Mutations at the interface of a nanobody and a DUF3368 protein

The surface that the binder covers on its target, a DUF3368 domain-containing protein from Cyanophyceae, is built mostly of helices and loops and mixes hydrophobic with charged side chains. The binder is a 123-residue nanobody. All structures and outcomes are computed, and none has been confirmed by experiment.

Target sequence: MNKIVINTSPLIVLFKSQLTYFLPQLFTEIIVPSRVWSEIVKAGKIDIASQQLPNSTWAKQVKVSEISSLILPWGIDCGESEVLTFALENNGYRAVIDDAAARKVAKSLNIPFMGTLGILILAKKQGLITSISEPIQALQEAGLWLSNDLIQLLKEQVKE

Starting nanobody: QLQLVETGGGLVKPGGSLRLSCVVSGFTSSKPTFAWVRQAPGKELEWVSSIDWNGGSTYYEDSVKGRFTISTDNAKNTLYLQMSSLKPEDTAVYYCARLEFNDDLGIFDFDHWGQGTQVTVSS

Modelled complex:
Amino acid sequence: MNKIVINTSPLIVLFKSQLTYFLPQLFTEIIVPSRVWSEIVKAGKIDIASQQLPNSTWAKQVKVSEISSLILPWGIDCGESEVLTFALENNGYRAVIDDAAARKVAKSLNIPFMGTLGILILAKKQGLITSISEPIQALQEAGLWLSNDLIQLLKEQVKE
Amino acid sequence: QLQLVETGGGLVKPGGSLRLSCVVSGFTSSKPTFAWVRQAPGKELEWVSSIDWNGGSTYYEDSVKGRFTISTDNAKNTLYLQMSSLKPEDTAVYYCARLEFNDDLGIFDFDHWGQGTQVTVSS
């Protein structure tokens, strides 16, 4: 699967950690639903994500007209609902989501998904990086919520 | 089939101690990782602690370090969580679960769960 549709928080931490350059190297299409785009840009902040997203040529903004009736009853966030609706209705796309409630919806509906850490694992598998240690620390400093012990457990699971 | 059964919950005053137990049966992996996960009322699930069954490596969420100790007794197929210096914010249902990192999803996944045991820390 070389196509993704990505949610707000994964995209923000990738910008803040300066790791978005992985995205066009890993994926042929990177869909950003208009709600997610607006959440990042509308923040009106001097943060790096709101400044860089509009100039990112790899990011394809897509309007999701209606939330799927299969997703709407779950009551998850609007941005996540658009991400999951797009992935449900368009074969070949994987949702990039970190929130537990959104992941539960994806699992229940058999929507392909991955977390932000999945981008790092894929980058390592494709030889873009040799170690996950520095990128994980950059993500943690950018706001990805991982304890140091959970990072150590991850390194052992991937045999680093 | 893997089964996990928790016991040891209860009501305790702040500053008190409890030991939770989880009897594990039916696992087939030679190197399973088990975890304690908790859910406070109205809150999302929170990973608390993990242990590599055979290697003995232990891992803790920052807010419980120094207060909680995870351990195993292989002869009894039992996982323990010794909790001390308990605080009202430790009030939750505590689950034991098998933890796996899913490479395809890039997430930690809890693929087997116990029924949970209630811990209430109340003055």

Numbering runs sequentially along each chain and follows no antibody scheme. Each candidate mutates the running best, initially the starting nanobody.

The first candidate changes D to P at position 103 and L to Y at position 105: a far worse binder, as predicted. In the starting CDR3, L105 rests against target F113 and shares a backbone hydrogen bond with target G115, while D103 grazes target I121, K125 and V158. Proline may distort this loop or tyrosine may crowd it, but the candidate cannot be placed reliably.

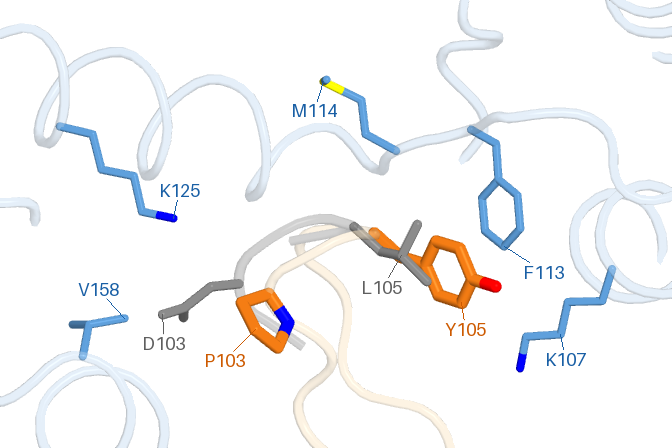
Binder mutations D103P and L105Y, with old side chains in gray, new ones in orange and target K107, F113, M114, K125 and V158 in blue. Only one of the repeated predictions is pictured each time, with dashes for its possible hydrogen bonds; only those that persist from model to model count as bonds in the text.

On this prediction, S to H at position 57 with G to T at position 106 would make binding much weaker. S57 in CDR2 only brushes target E156, and G106 in CDR3 lies beside target G115, L117 and G118. The new contacts are uncertain, though position 106 may lack room for a side chain.

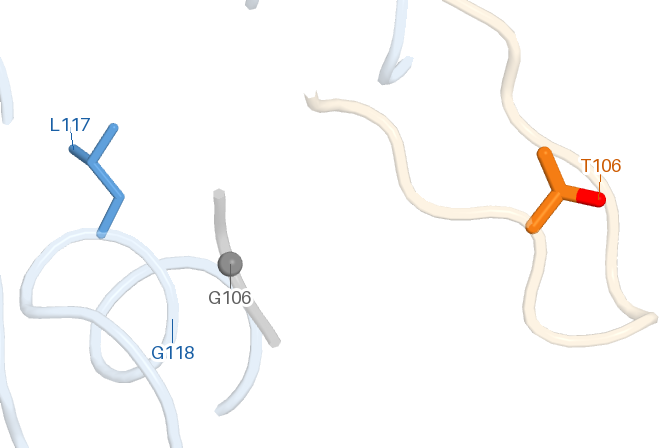
G106T, laid onto the earlier design's pose, with target L117 and G118.

Should the binder carry T to Q at position 33 and G to Y at position 106, its affinity is expected to fall sharply. The pair replaces a CDR1 threonine that hydrogen-bonds to target Q157 and again puts bulk in place of glycine. No dependable arrangement emerges, and either mutation could be responsible.

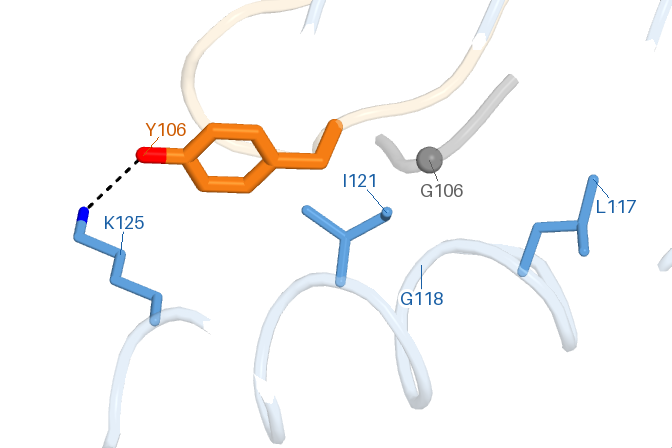
G106Y with target L117, G118, I121 and K125.

The computed outcome for Y to N at position 59 with F to L at position 108 is a large loss. Y59 in CDR2 lies across target D149, Q152 and L153 and hydrogen-bonds to E156, while F108 in CDR3 meets target L150, L153 and L154. Smaller side chains probably cover this helix less well, although their placement is unresolved.

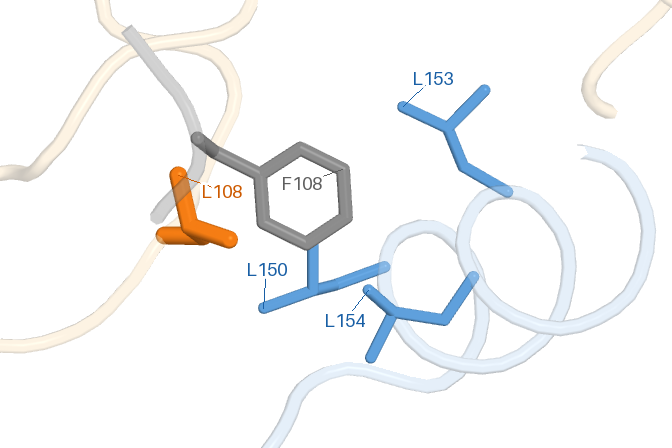
F108L with target L150, L153 and L154.

With S to I at position 50, predicted affinity is diminished versus the running best. This CDR2 serine makes only glancing contact with target L153. Isoleucine might seem suited to a leucine neighbor, but the candidate has no trustworthy fit, perhaps because the branched side chain needs too much space.

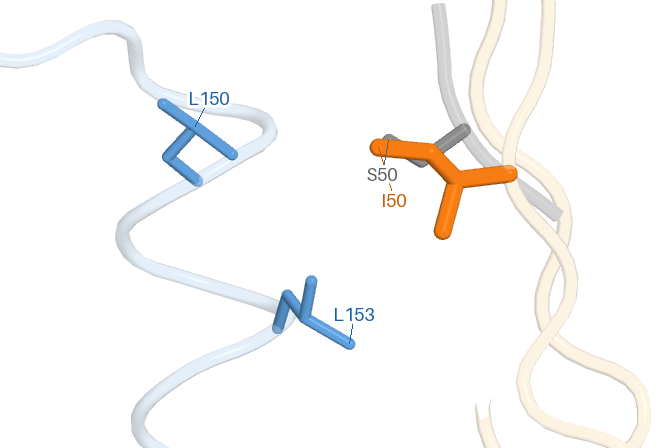
S50I with target L150 and L153.

Modelling says that T to G at position 33 with L to Y at position 105 greatly weakens the interface. Glycine lacks the hydroxyl that threonine offers target Q157, and tyrosine is bulkier than the leucine against target F113. The resulting structure is too uncertain to separate these effects.

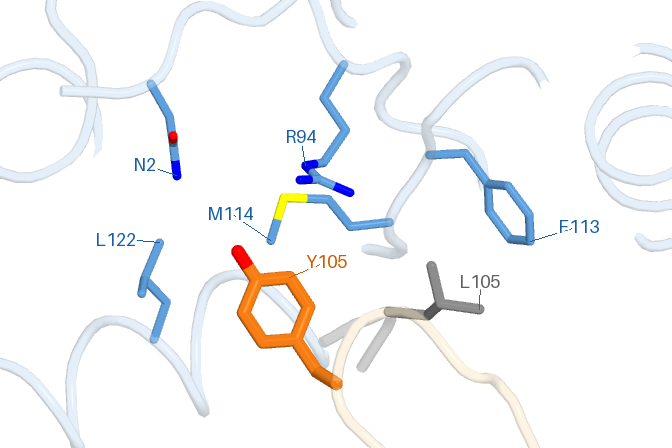
L105Y with target N2, R94, F113, M114 and L122.

Another candidate changes S to T at position 57 and E to Y at position 100: a better predicted binder, and both mutations are carried forward. T57 makes no lasting target contact, and Y100 in CDR3 just reaches target Q157, where glutamate had no steady partner. Binder F101 gains packing against target L117, while binder Y59 loses its hydrogen bond to target E156. The benefit may be indirect, through the shape or charge of CDR3.

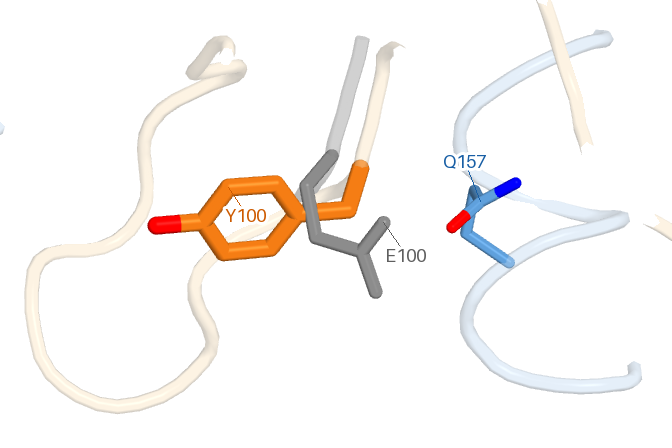
E100Y with target Q157.

As modelled, S to D at position 50 with D to R at position 104 would make binding far weaker. The first puts a charge near hydrophobic target L153. The second puts a positive side chain where the CDR3 residue makes a backbone hydrogen bond with target R94, also positive. Both are plausible penalties, but the new geometry is unreliable.

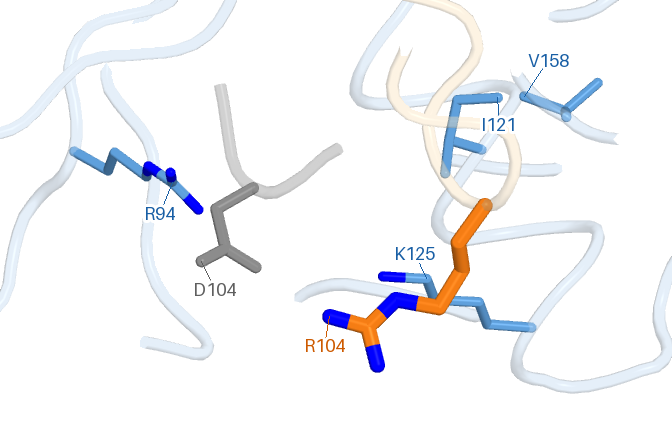
D104R, laid onto the earlier design's pose, with target R94, I121, K125 and V158.

Should the binder carry Y to R at position 59, its predicted affinity will fall. Arginine still lies against target D149 and L153 and forms a salt bridge with E156, but gives up target Q152. The charge pair apparently does not make up for a flat ring along the helix.

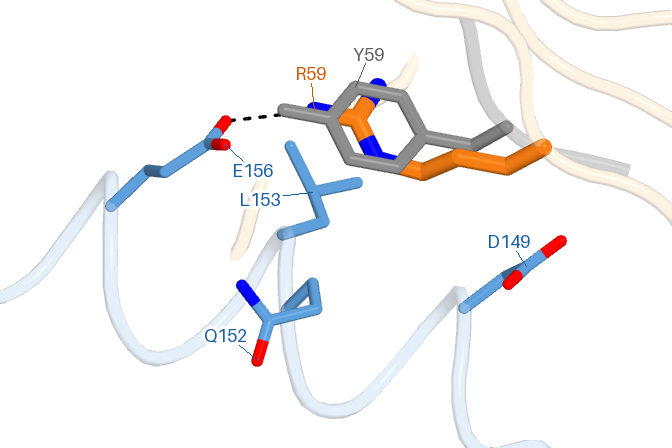
Y59R with target D149, Q152, L153 and E156.

For F to L at position 108 alone, the computed outcome against the running best is a large loss. Leucine keeps target L150 but loses L153 and L154, and binder F101 parts from target L117. Binder Y59 regains its hydrogen bond to target E156 without rescuing the result, suggesting that a ring spanning the leucine patch matters more.

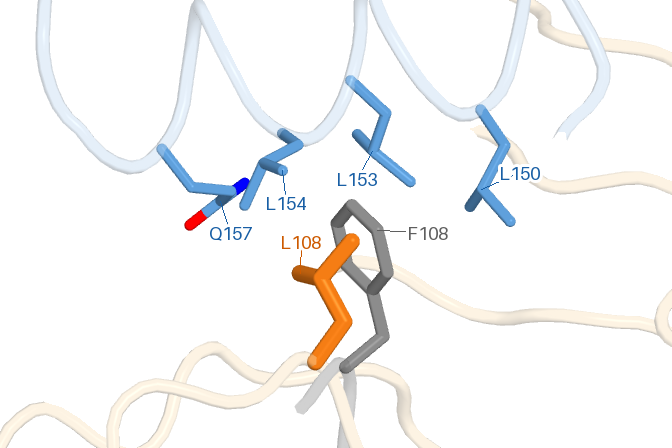
F108L with target L150, L153, L154 and Q157.

With D to I at position 104 and F to L at position 108, modelled affinity is greatly diminished. The candidate cannot be positioned with confidence, so the fate of the backbone bond to target R94 is unknown. Losing the ring at 108 is costly by itself, so little can be concluded about isoleucine.

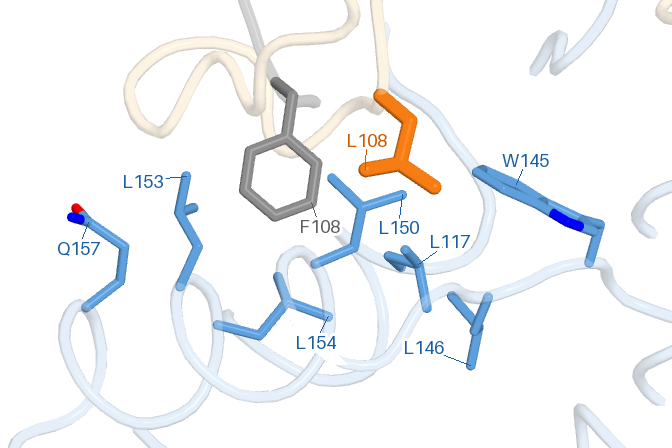
F108L with target L117, W145, L146, L150, L153, L154 and Q157.

The model indicates that I to F at position 107 strengthens the interface, and this candidate becomes the running best. Isoleucine at this CDR3 site contacts target R103 and F113; phenylalanine keeps both and extends to target D98 and G115. Binder D103 also settles against target I121. The broader ring probably fills the site better, and arginine and phenylalanine are good neighbors for an aromatic group.

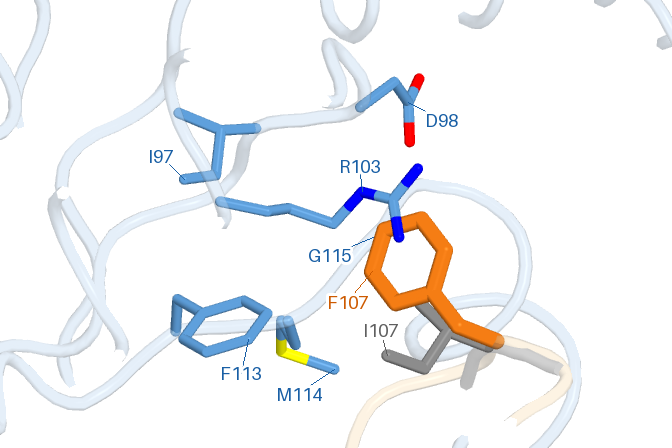
Binder I107F with target I97, D98, R103, F113, M114 and G115.

The next candidate changes D to E at position 103: a better binder by prediction, and the mutation is kept. Both acids touch target I121 and form a salt bridge with target K125, but glutamate also reaches target V158. Its extra methylene appears to add hydrophobic contact while preserving the charge pair.

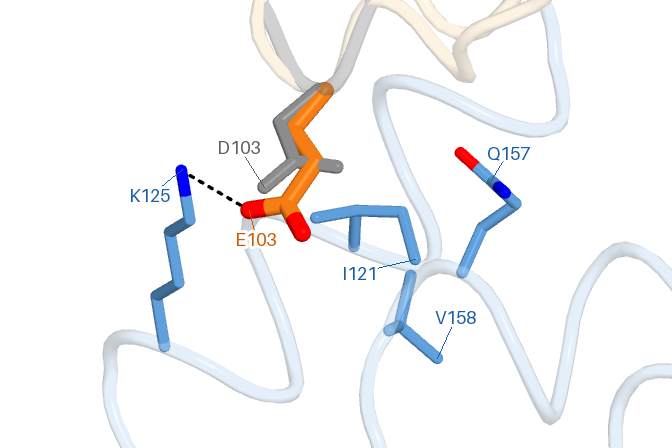
Binder D103E with target I121, K125, Q157 and V158.

On this prediction, T to S at position 57 would make binding essentially no different, so T57 stays. Neither residue holds a steady contact with the target. This reversal suggests that the earlier paired gain owes more to binder Y100.

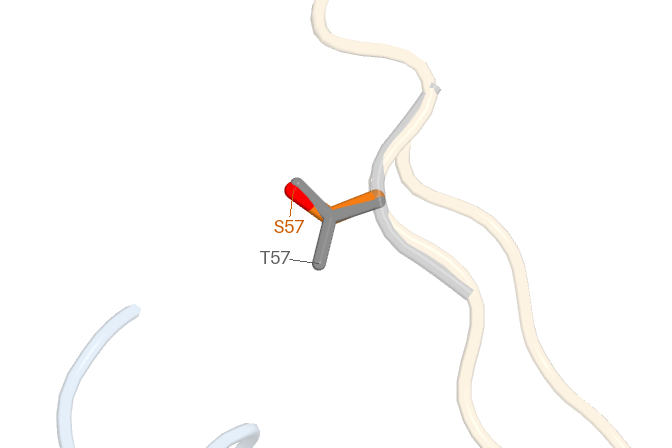
T57S, with no target residue near enough to be drawn.

Should the binder carry S to Q at position 50 and T to Y at position 58, its affinity is predicted to drop steeply. Q50 skims target L150 instead of L153, and Y58 loses threonine's faint contact with target D149. Despite some new contacts elsewhere, binder T33, W47 and Y59 separate from target Q157, L150 and Q152, respectively. Added bulk in CDR2 may shift the binder on the helix.

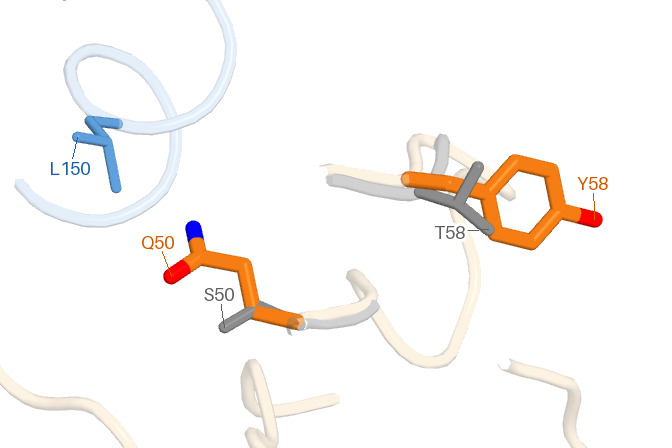
S50Q and T58Y with target L150, the old binder laid onto the new pose.

The modelled outcome for D to N at position 52 with G to S at position 55 is a gain, and both CDR2 mutations enter the running best. D52 holds a negative charge close to target E156, whereas N52 lies against that glutamate and hydrogen-bonds to it. S55 lightly touches the same residue, and binder Y59 gains packing and a hydrogen bond there. Relief of repulsion is the likeliest explanation, although neither mutation is tested alone.

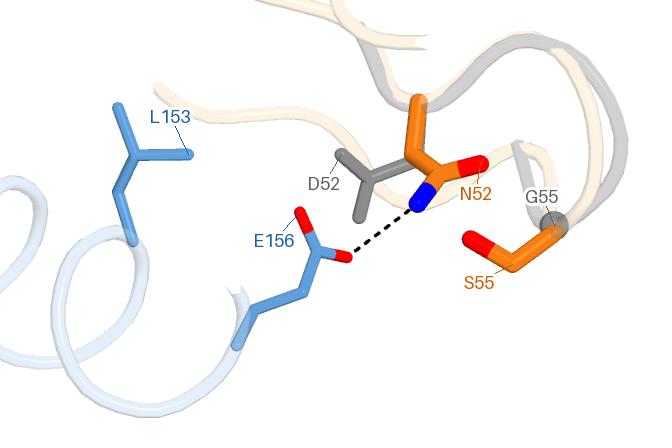
D52N and G55S with target L153 and E156.

With T to F at position 33 and Y to E at position 59, predicted affinity falls far below the running best. F33 trades the hydrogen bond to target Q157 for contact with target L153. E59 keeps none of tyrosine's contacts, plausibly because target D149 and E156 repel it. Binder W47 also leaves target L150, and binder Y60 loses its backbone bond to target D149.

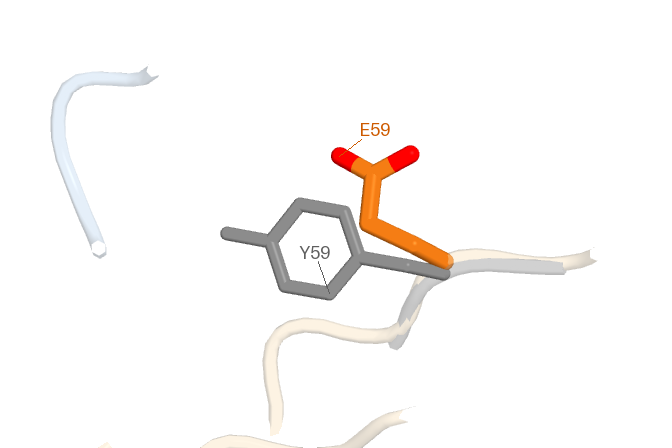
Y59E, the old binder laid onto the new pose, with no target residue near enough to be drawn.

The model finds that D to N at position 104 leaves the interface about as strong as before, and D104 stays. The hydrogen bond with target R94 persists, consistent with a backbone contact that does not need the negative charge.

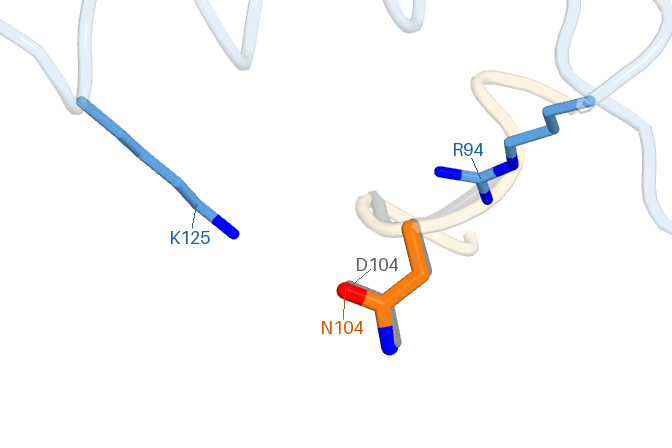
D104N with target R94 and K125.

The best design overall carries N52, S55, T57, Y100, E103 and F107. It has a confidently modelled interface and is predicted to bind far better than the start.

Final nanobody: QLQLVETGGGLVKPGGSLRLSCVVSGFTSSKPTFAWVRQAPGKELEWVSSINWNSGTTYYEDSVKGRFTISTDNAKNTLYLQMSSLKPEDTAVYYCARLYFNEDLGFFDFDHWGQGTQVTVSS

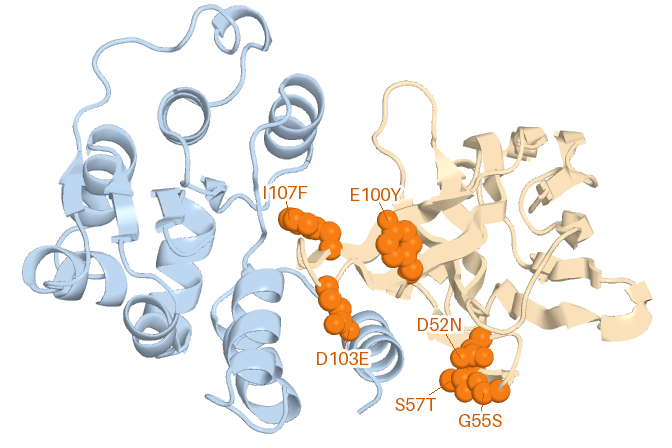
The whole final complex, with the target in pale blue, the binder in pale orange and side chains that differ from the start as orange spheres.

The predictions favor a binder whose CDR3 covers the target's hydrophobic surface with large side chains: F108 across target L150, L153 and L154, F107 against target R103 and F113, and F101 around target L117, I121 and V158. At binder position 103 they prefer glutamate, which pairs with target K125 and reaches V158. Along the acidic stretch from target D149 to E156, they favor binder Y59 and probably a neutral hydrogen-bond donor at 52, supported by framework W47 on target L150 and K65 paired with target D149.

Binder T33, L105 and G106 appear worth retaining, although they are only changed in pairs, while positions 57 and 104 tolerate conservative swaps. The predictions argue against shrinking the ring at 108, replacing tyrosine 59 with a charged residue, enlarging serine 50, or bringing negative charge close to target E156.